User: The target is a bacterial RNA-binding protein: MTTTFAVRGDYIQLDQLLKAANLVSSGGEAHAAVEAGLVKVDGRPESRKRAKLRVGQKVHFNGEDVLLVAEG

The starting binder is this nanobody: DVQLVESGGGLVQPGGSLRLSCAASGFDLNNYVFGWFRQAPGKEREFIGSIIASDGIAFYAVSEKGRFTISRDNSKNTLYLQMNSLRPEDTAVYYCAAIEAGSSLDYRYWGQGTLVTVSS

Computed backbone of the complex, before any changes:
Amino acid sequence: MTTTFAVRGDYIQLDQLLKAANLVSSGGEAHAAVEAGLVKVDGRPESRKRAKLRVGQKVHFNGEDVLLVAEG
Amino acid sequence: DVQLVESGGGLVQPGGSLRLSCAASGFDLNNYVFGWFRQAPGKEREFIGSIIASDGIAFYAVSEKGRFTISRDNSKNTLYLQMNSLRPEDTAVYYCAAIEAGSSLDYRYWGQGTLVTVSS
Repeated sequence: MTTTFAVRGDYIQLDQLLKAANLVSSGGEAHAAVEAGLVKVDGRPESRKRAKLRVGQKVHFNGEDVLLVAEG
Repeated sequence: DVQLVESGGGLVQPGGSLRLSCAASGFDLNNYVFGWFRQAPGKEREFIGSIIASDGIAFYAVSEKGRFTISRDNSKNTLYLQMNSLRPEDTAVYYCAAIEAGSSLDYRYWGQGTLVTVSS
């Protein structure tokens, strides 16, 4: 299942995205997921919990794909 | 030598509940993330959710929110999948799987599966 998330401005941090897309309940959960190796960005595991993500990137976590799109 | 063995499958009526177990022989649970998957006849394997065994934090596929709960009991080296409000569409073989925490690899260890049938 792929959903979209509109990025306001230049980027969104990975932990902020996981919270804003309702994939986790807290920043602590976001950090635990990233540190455990459960999050992929553009098909590759991402270990940086505050990685900057931009329009066109795809995040995979928890059986869900989120495509970052431009606002508007 | 590590092994995952699912159990607890069977026939259940729609609206019913079932708890599956995954015995994790040879694992130090604190080093692994465990996942639950299912595969219905003629369909691709589907992710249900995962649990970081060291702290018990679980994550669920969006489609399964609210009906399924993943837990573990480190003293019994066992993972659980509690399934409530079961529907015929939940009929599938259910698998547990494991991957080393922090690994960049996909799930490496898989059980043989346990069949759940939801039917009147």

Advisor: All structures and binding effects here are predictions, not measurements, and may be mistaken.

User: Numbering each chain sequentially, what do the binder mutations I57L and G102R do?

Advisor: Predicted affinity decreases. In the parent, Ile57 in CDR2 grazes target Glu29 and Ala32, while Gly102 in CDR3 forms a backbone-to-backbone hydrogen bond with target Ala36. The mutant has no reliable pose; perhaps arginine crowds that close approach.

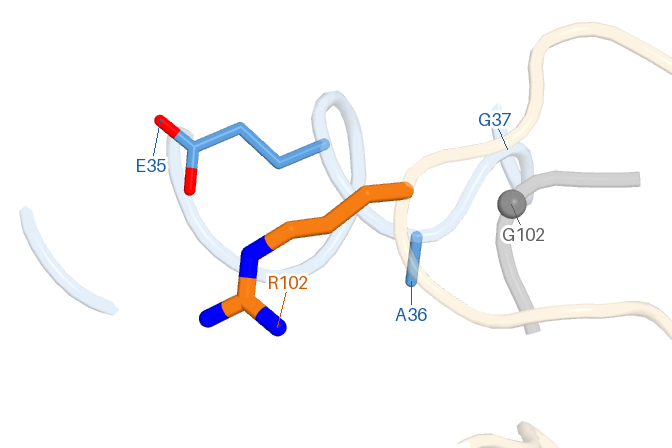
G102R is shown with the old side chain gray, the new one orange, and target Glu35, Ala36 and Gly37 blue. Only one of the repeated predictions is pictured each time, with dashes for its possible hydrogen bonds; only those that persist from model to model count as bonds in the text.

User: What about I57L with G102K?

Advisor: This is also a poorer predicted binder, with an uncertain placement. Lysine, likewise long and positive, may disturb the same backbone bond, but the shared I57L could explain both results.

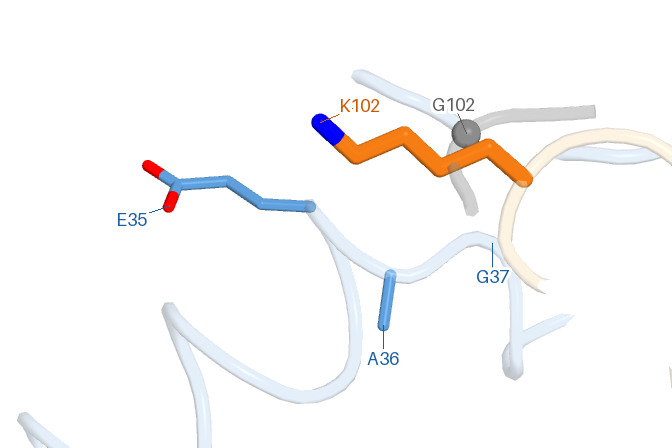
G102K is shown beside target Glu35, Ala36 and Gly37.

User: And V33S with F59N?

Advisor: The pair lowers predicted affinity. The parent's Val33 in CDR1 rests against target Leu38, and its Phe59 in CDR2 against target Val24, Ala33, Leu38 and Phe61. No dependable pose emerges, and small polar side chains probably cover this hydrophobic patch poorly.

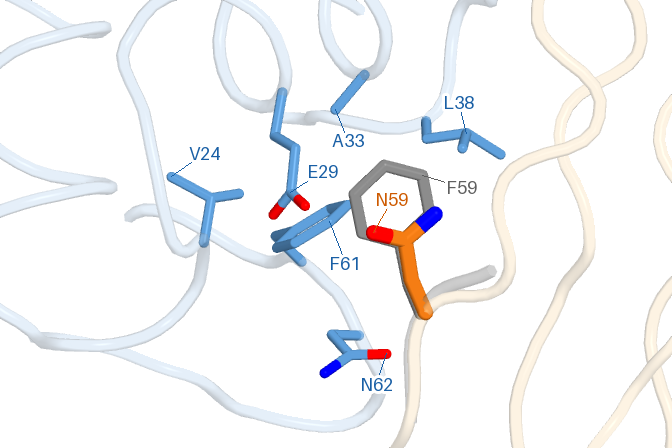
F59N is overlaid on the parent's pose near target Val24, Ala33, Leu38 and Phe61.

User: How do V33L and S50I fare?

Advisor: They make a poorer predicted binder. Val33 and, more lightly, Ser50 in CDR2 both touch target Leu38. Larger hydrophobic residues might overfill that space, though the mutant's contacts are uncertain.

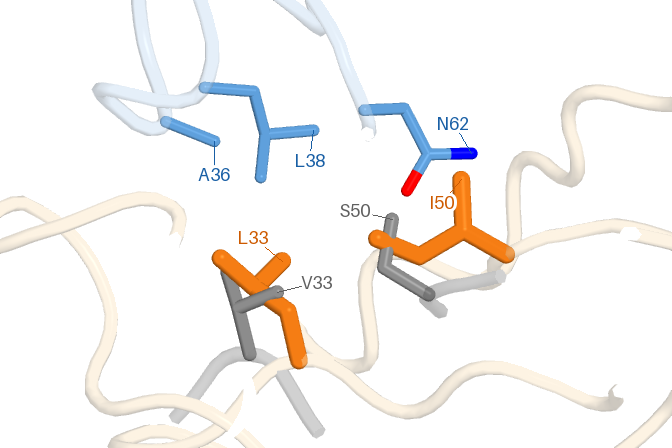
V33L and S50I appear with target Ala36, Leu38 and Asn62.

User: What happens with N31K and A101Y?

Advisor: Predicted affinity increases, and this mutant becomes the parent. In CDR3, Ala101 only brushes target Ala36, whereas Tyr101 packs against it, plausibly burying more surface with its ring. Binder Ile52 loses contact with target Leu38. Position 31 in CDR1 has no steady contact before or after, but its contribution cannot be separated.

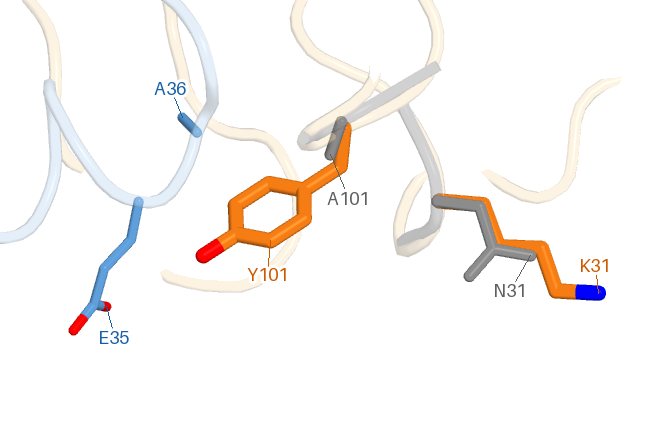
A101Y and N31K are shown with target Glu35 and Ala36.

User: What do S50N and I99Q do?

Advisor: They give a far better predicted binder, which becomes the parent. Ser50 skims target Leu38 and Asn62, while Asn50 hydrogen-bonds to Asn62. Gln99 in CDR3 lightly touches target Leu38, where Ile99 has no stable contact. The longer reach of asparagine's amide may explain the gain, although neither mutation is tested alone.

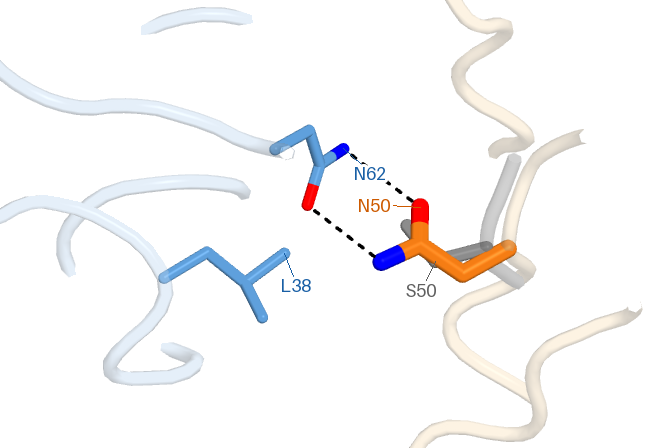
S50N is shown beside target Leu38 and Asn62.

User: How about V33F and Y101I?

Advisor: Predicted affinity falls sharply. The parent's Val33 meets target Leu38, and its Tyr101 now lies against both target Glu35 and Ala36. The mutant cannot be placed reliably; phenylalanine may be too bulky, and isoleucine lacks tyrosine's broad face.

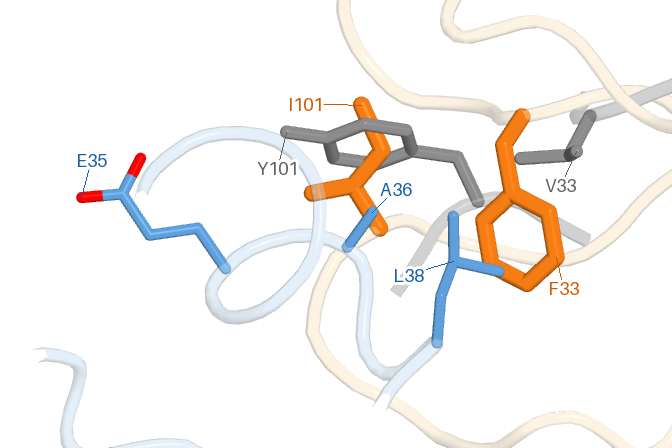
Y101I and V33F appear with target Glu35, Ala36 and Leu38.

User: And V33L with F59M?

Advisor: This is a much poorer predicted binder, and it docks differently. Binder residue 33 leaves target Leu38 for Ala20 and Asn22. Residue 59 trades target Val24, Glu29, Ala33, Leu38 and Phe61 for Phe5, Ile12 and Ala20. Both replacements are hydrophobic, suggesting that the original site also requires a particular shape.

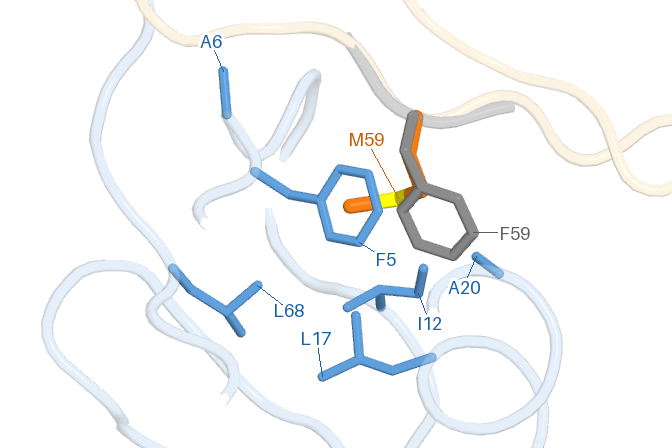
F59M is shown near target Phe5, Ile12 and Ala20, with the parent laid onto the new pose.

User: What comes of N50D and I57V?

Advisor: Predicted affinity decreases greatly, and the pose is unresolved. Aspartate adds a charge and cannot donate a side-chain hydrogen bond, which may break Asn50's link to target Asn62. Valine also shortens a side chain that only just reaches target Glu29 and Ala32.

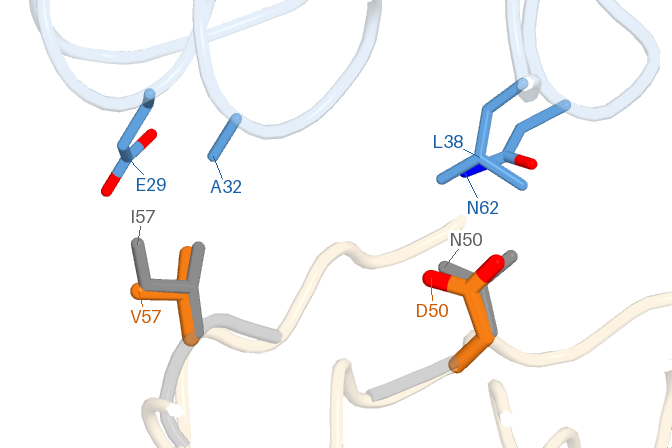
N50D and I57V are overlaid on the parent's pose near target Glu29, Ala32, Leu38 and Asn62.

User: What about D55L and F59N?

Advisor: The mutant is a far poorer predicted binder, without a trustworthy pose. Asp55 in CDR2 merely grazes target Ala32, so removing Phe59's ring from the hydrophobic patch seems the likelier cause.

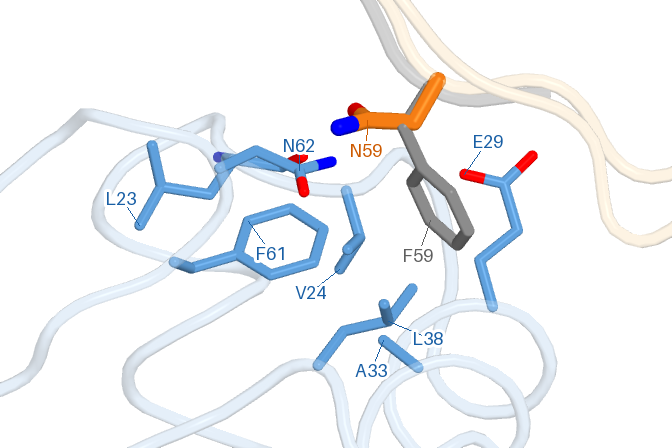
F59N is superimposed on the parent's pose beside target Val24, Ala33, Leu38 and Phe61.

User: How do F59I and S104D fare?

Advisor: Predicted affinity drops steeply, and the new contacts are unclear. Branched isoleucine may not span the patch that Phe59 covers. In CDR3, aspartate puts a charge where Ser104 rests on the target's nonpolar Pro45, which could also be costly.

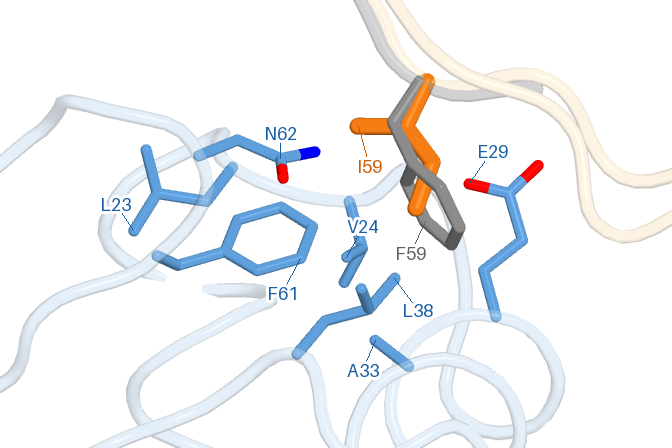
F59I is laid onto the parent's pose near target Val24, Ala33, Leu38 and Phe61.

User: And Y101N with S104G?

Advisor: This is a poorer predicted binder. Tyr101's packing against target Glu35 and Ala36 dwindles to Asn101's faint touch on Ala36. Gly104 skims target Gly37, Lys40 and Pro45, replacing serine's firmer contact with Pro45. Binder Ile52 regains target Leu38, apparently without making up for the lost packing.

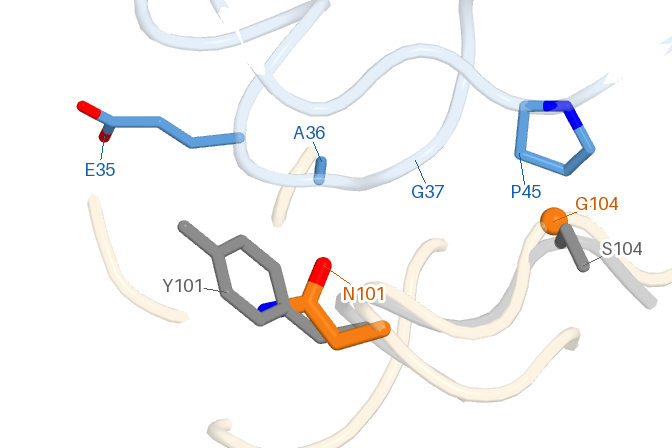
S104G and Y101N appear with target Glu35, Ala36, Gly37 and Pro45.

User: What do N50S and Y101P do?

Advisor: They reduce predicted affinity greatly, leaving no convincing pose. The mutant gives up both the amide that bonds to target Asn62 and the ring covering target Glu35 and Ala36. Proline may also distort CDR3.

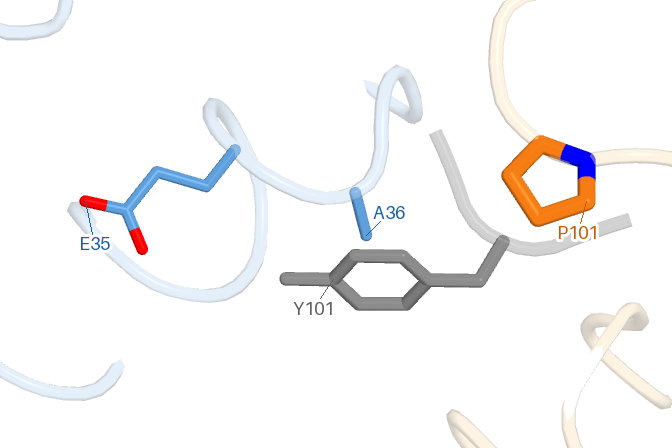
Y101P is shown beside target Glu35 and Ala36.

User: What happens with G102T and S104P?

Advisor: The result is a much poorer predicted binder. Gly102's backbone bond to target Ala36 gives way to Thr102's glancing contacts with Ala36 and Gly37. Pro104 only brushes target Lys40 and Pro45, and Tyr101 loses target Glu35, although Ile52 picks up target Leu38. Both replacements restrict the backbone, so the loop may no longer settle closely.

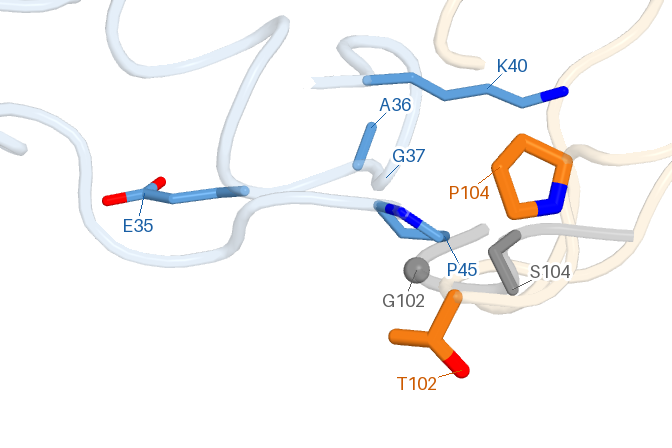
G102T and S104P appear with target Glu35, Ala36, Gly37, Lys40 and Pro45.

User: How about I52E and S103Q?

Advisor: Predicted affinity decreases sharply, and the placement is doubtful. The parent's Ile52 in CDR2 sits against target Ala32 and Ala36, whose methyl groups probably offer little to a charged glutamate. Ser103 in CDR3 lightly touches target Ala36 and Gly37, where glutamine might be too large.

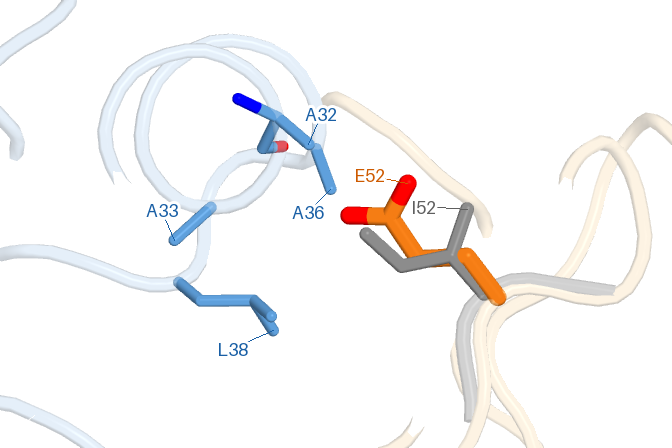
I52E is overlaid on the parent's pose near target Ala32, Ala33, Ala36 and Leu38.

User: And S103T with S104G?

Advisor: This is a better predicted binder and becomes the parent. Binder residue 103 shifts its light contacts from target Ala36 and Gly37 to Ala36 and Pro45. Residue 104 goes from packing against target Pro45 to grazing Gly37, Lys40 and Pro45. These contacts do not explain the gain. S104G also occurs in the poorer Y101N mutant, so glycine alone cannot be credited.

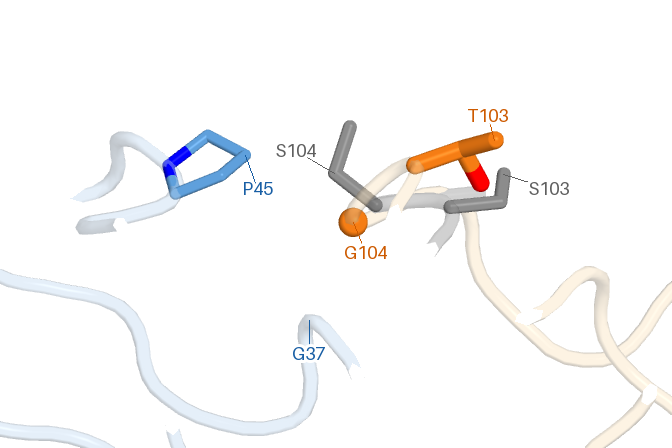
S104G and S103T are shown with target Gly37 and Pro45.

User: What comes of I52F and Y101H?

Advisor: Predicted affinity falls a long way, with no reliable pose. Phenylalanine may crowd the spot where Ile52 meets target Ala32 and Ala36, while the smaller histidine may not reproduce Tyr101's packing against target Glu35 and Ala36.

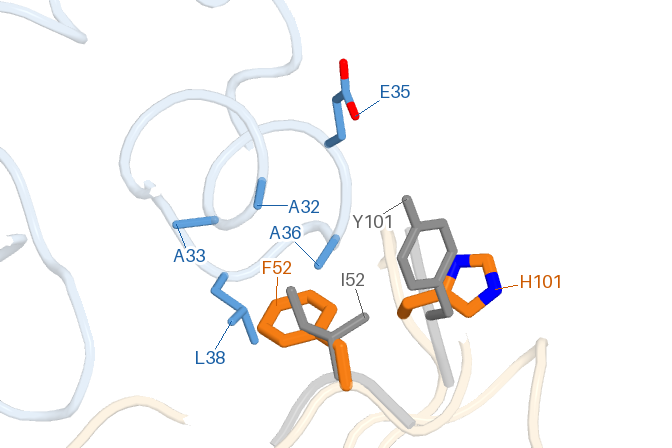
I52F and Y101H are laid onto the parent's pose near target Ala32, Glu35 and Ala36.

User: Which design is best overall?

Advisor: The one carrying N31K, S50N, I99Q, A101Y, S103T and S104G is a far better predicted binder than the starting nanobody, and its interface is modelled with confidence.

Its sequence is: DVQLVESGGGLVQPGGSLRLSCAASGFDLNKYVFGWFRQAPGKEREFIGNIIASDGIAFYAVSEKGRFTISRDNSKNTLYLQMNSLRPEDTAVYYCAAQEYGTGLDYRYWGQGTLVTVSS

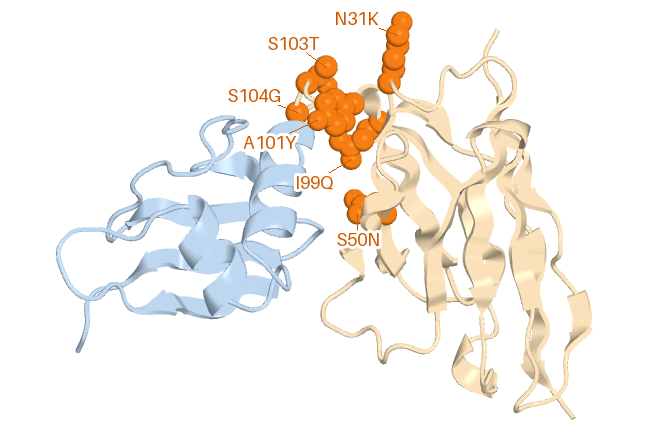
The final complex shows the target in pale blue and the binder in pale orange, with side chains that differ from the start as orange spheres.

User: What does this target want from a binder?

Advisor: The predictions favor closely fitted hydrophobic side chains: aromatic Phe59 over target Val24, Ala33, Leu38 and Phe61, compact Val33 on target Leu38, and aliphatic Ile52 against the target helix at Ala32 and Ala36. They also favor a neutral amide at binder position 50, hydrogen-bonded to target Asn62. Framework Phe47 and Val62 contact target Asn62 and Glu64 respectively, but are never varied.

In CDR3, the favored arrangement is a broad Tyr101 ring against target Glu35 and Ala36, followed by Gly102, whose backbone bonds to Ala36, and the small Thr103 and Gly104 near target Pro45.

Because the mutations come in pairs, each preference is an inference. The predictions argue against replacing binder Phe59, Tyr101 or Gly102, enlarging Val33 or Ile52, placing negative charge at positions 50, 52 or 104, and introducing proline at 101 or 104.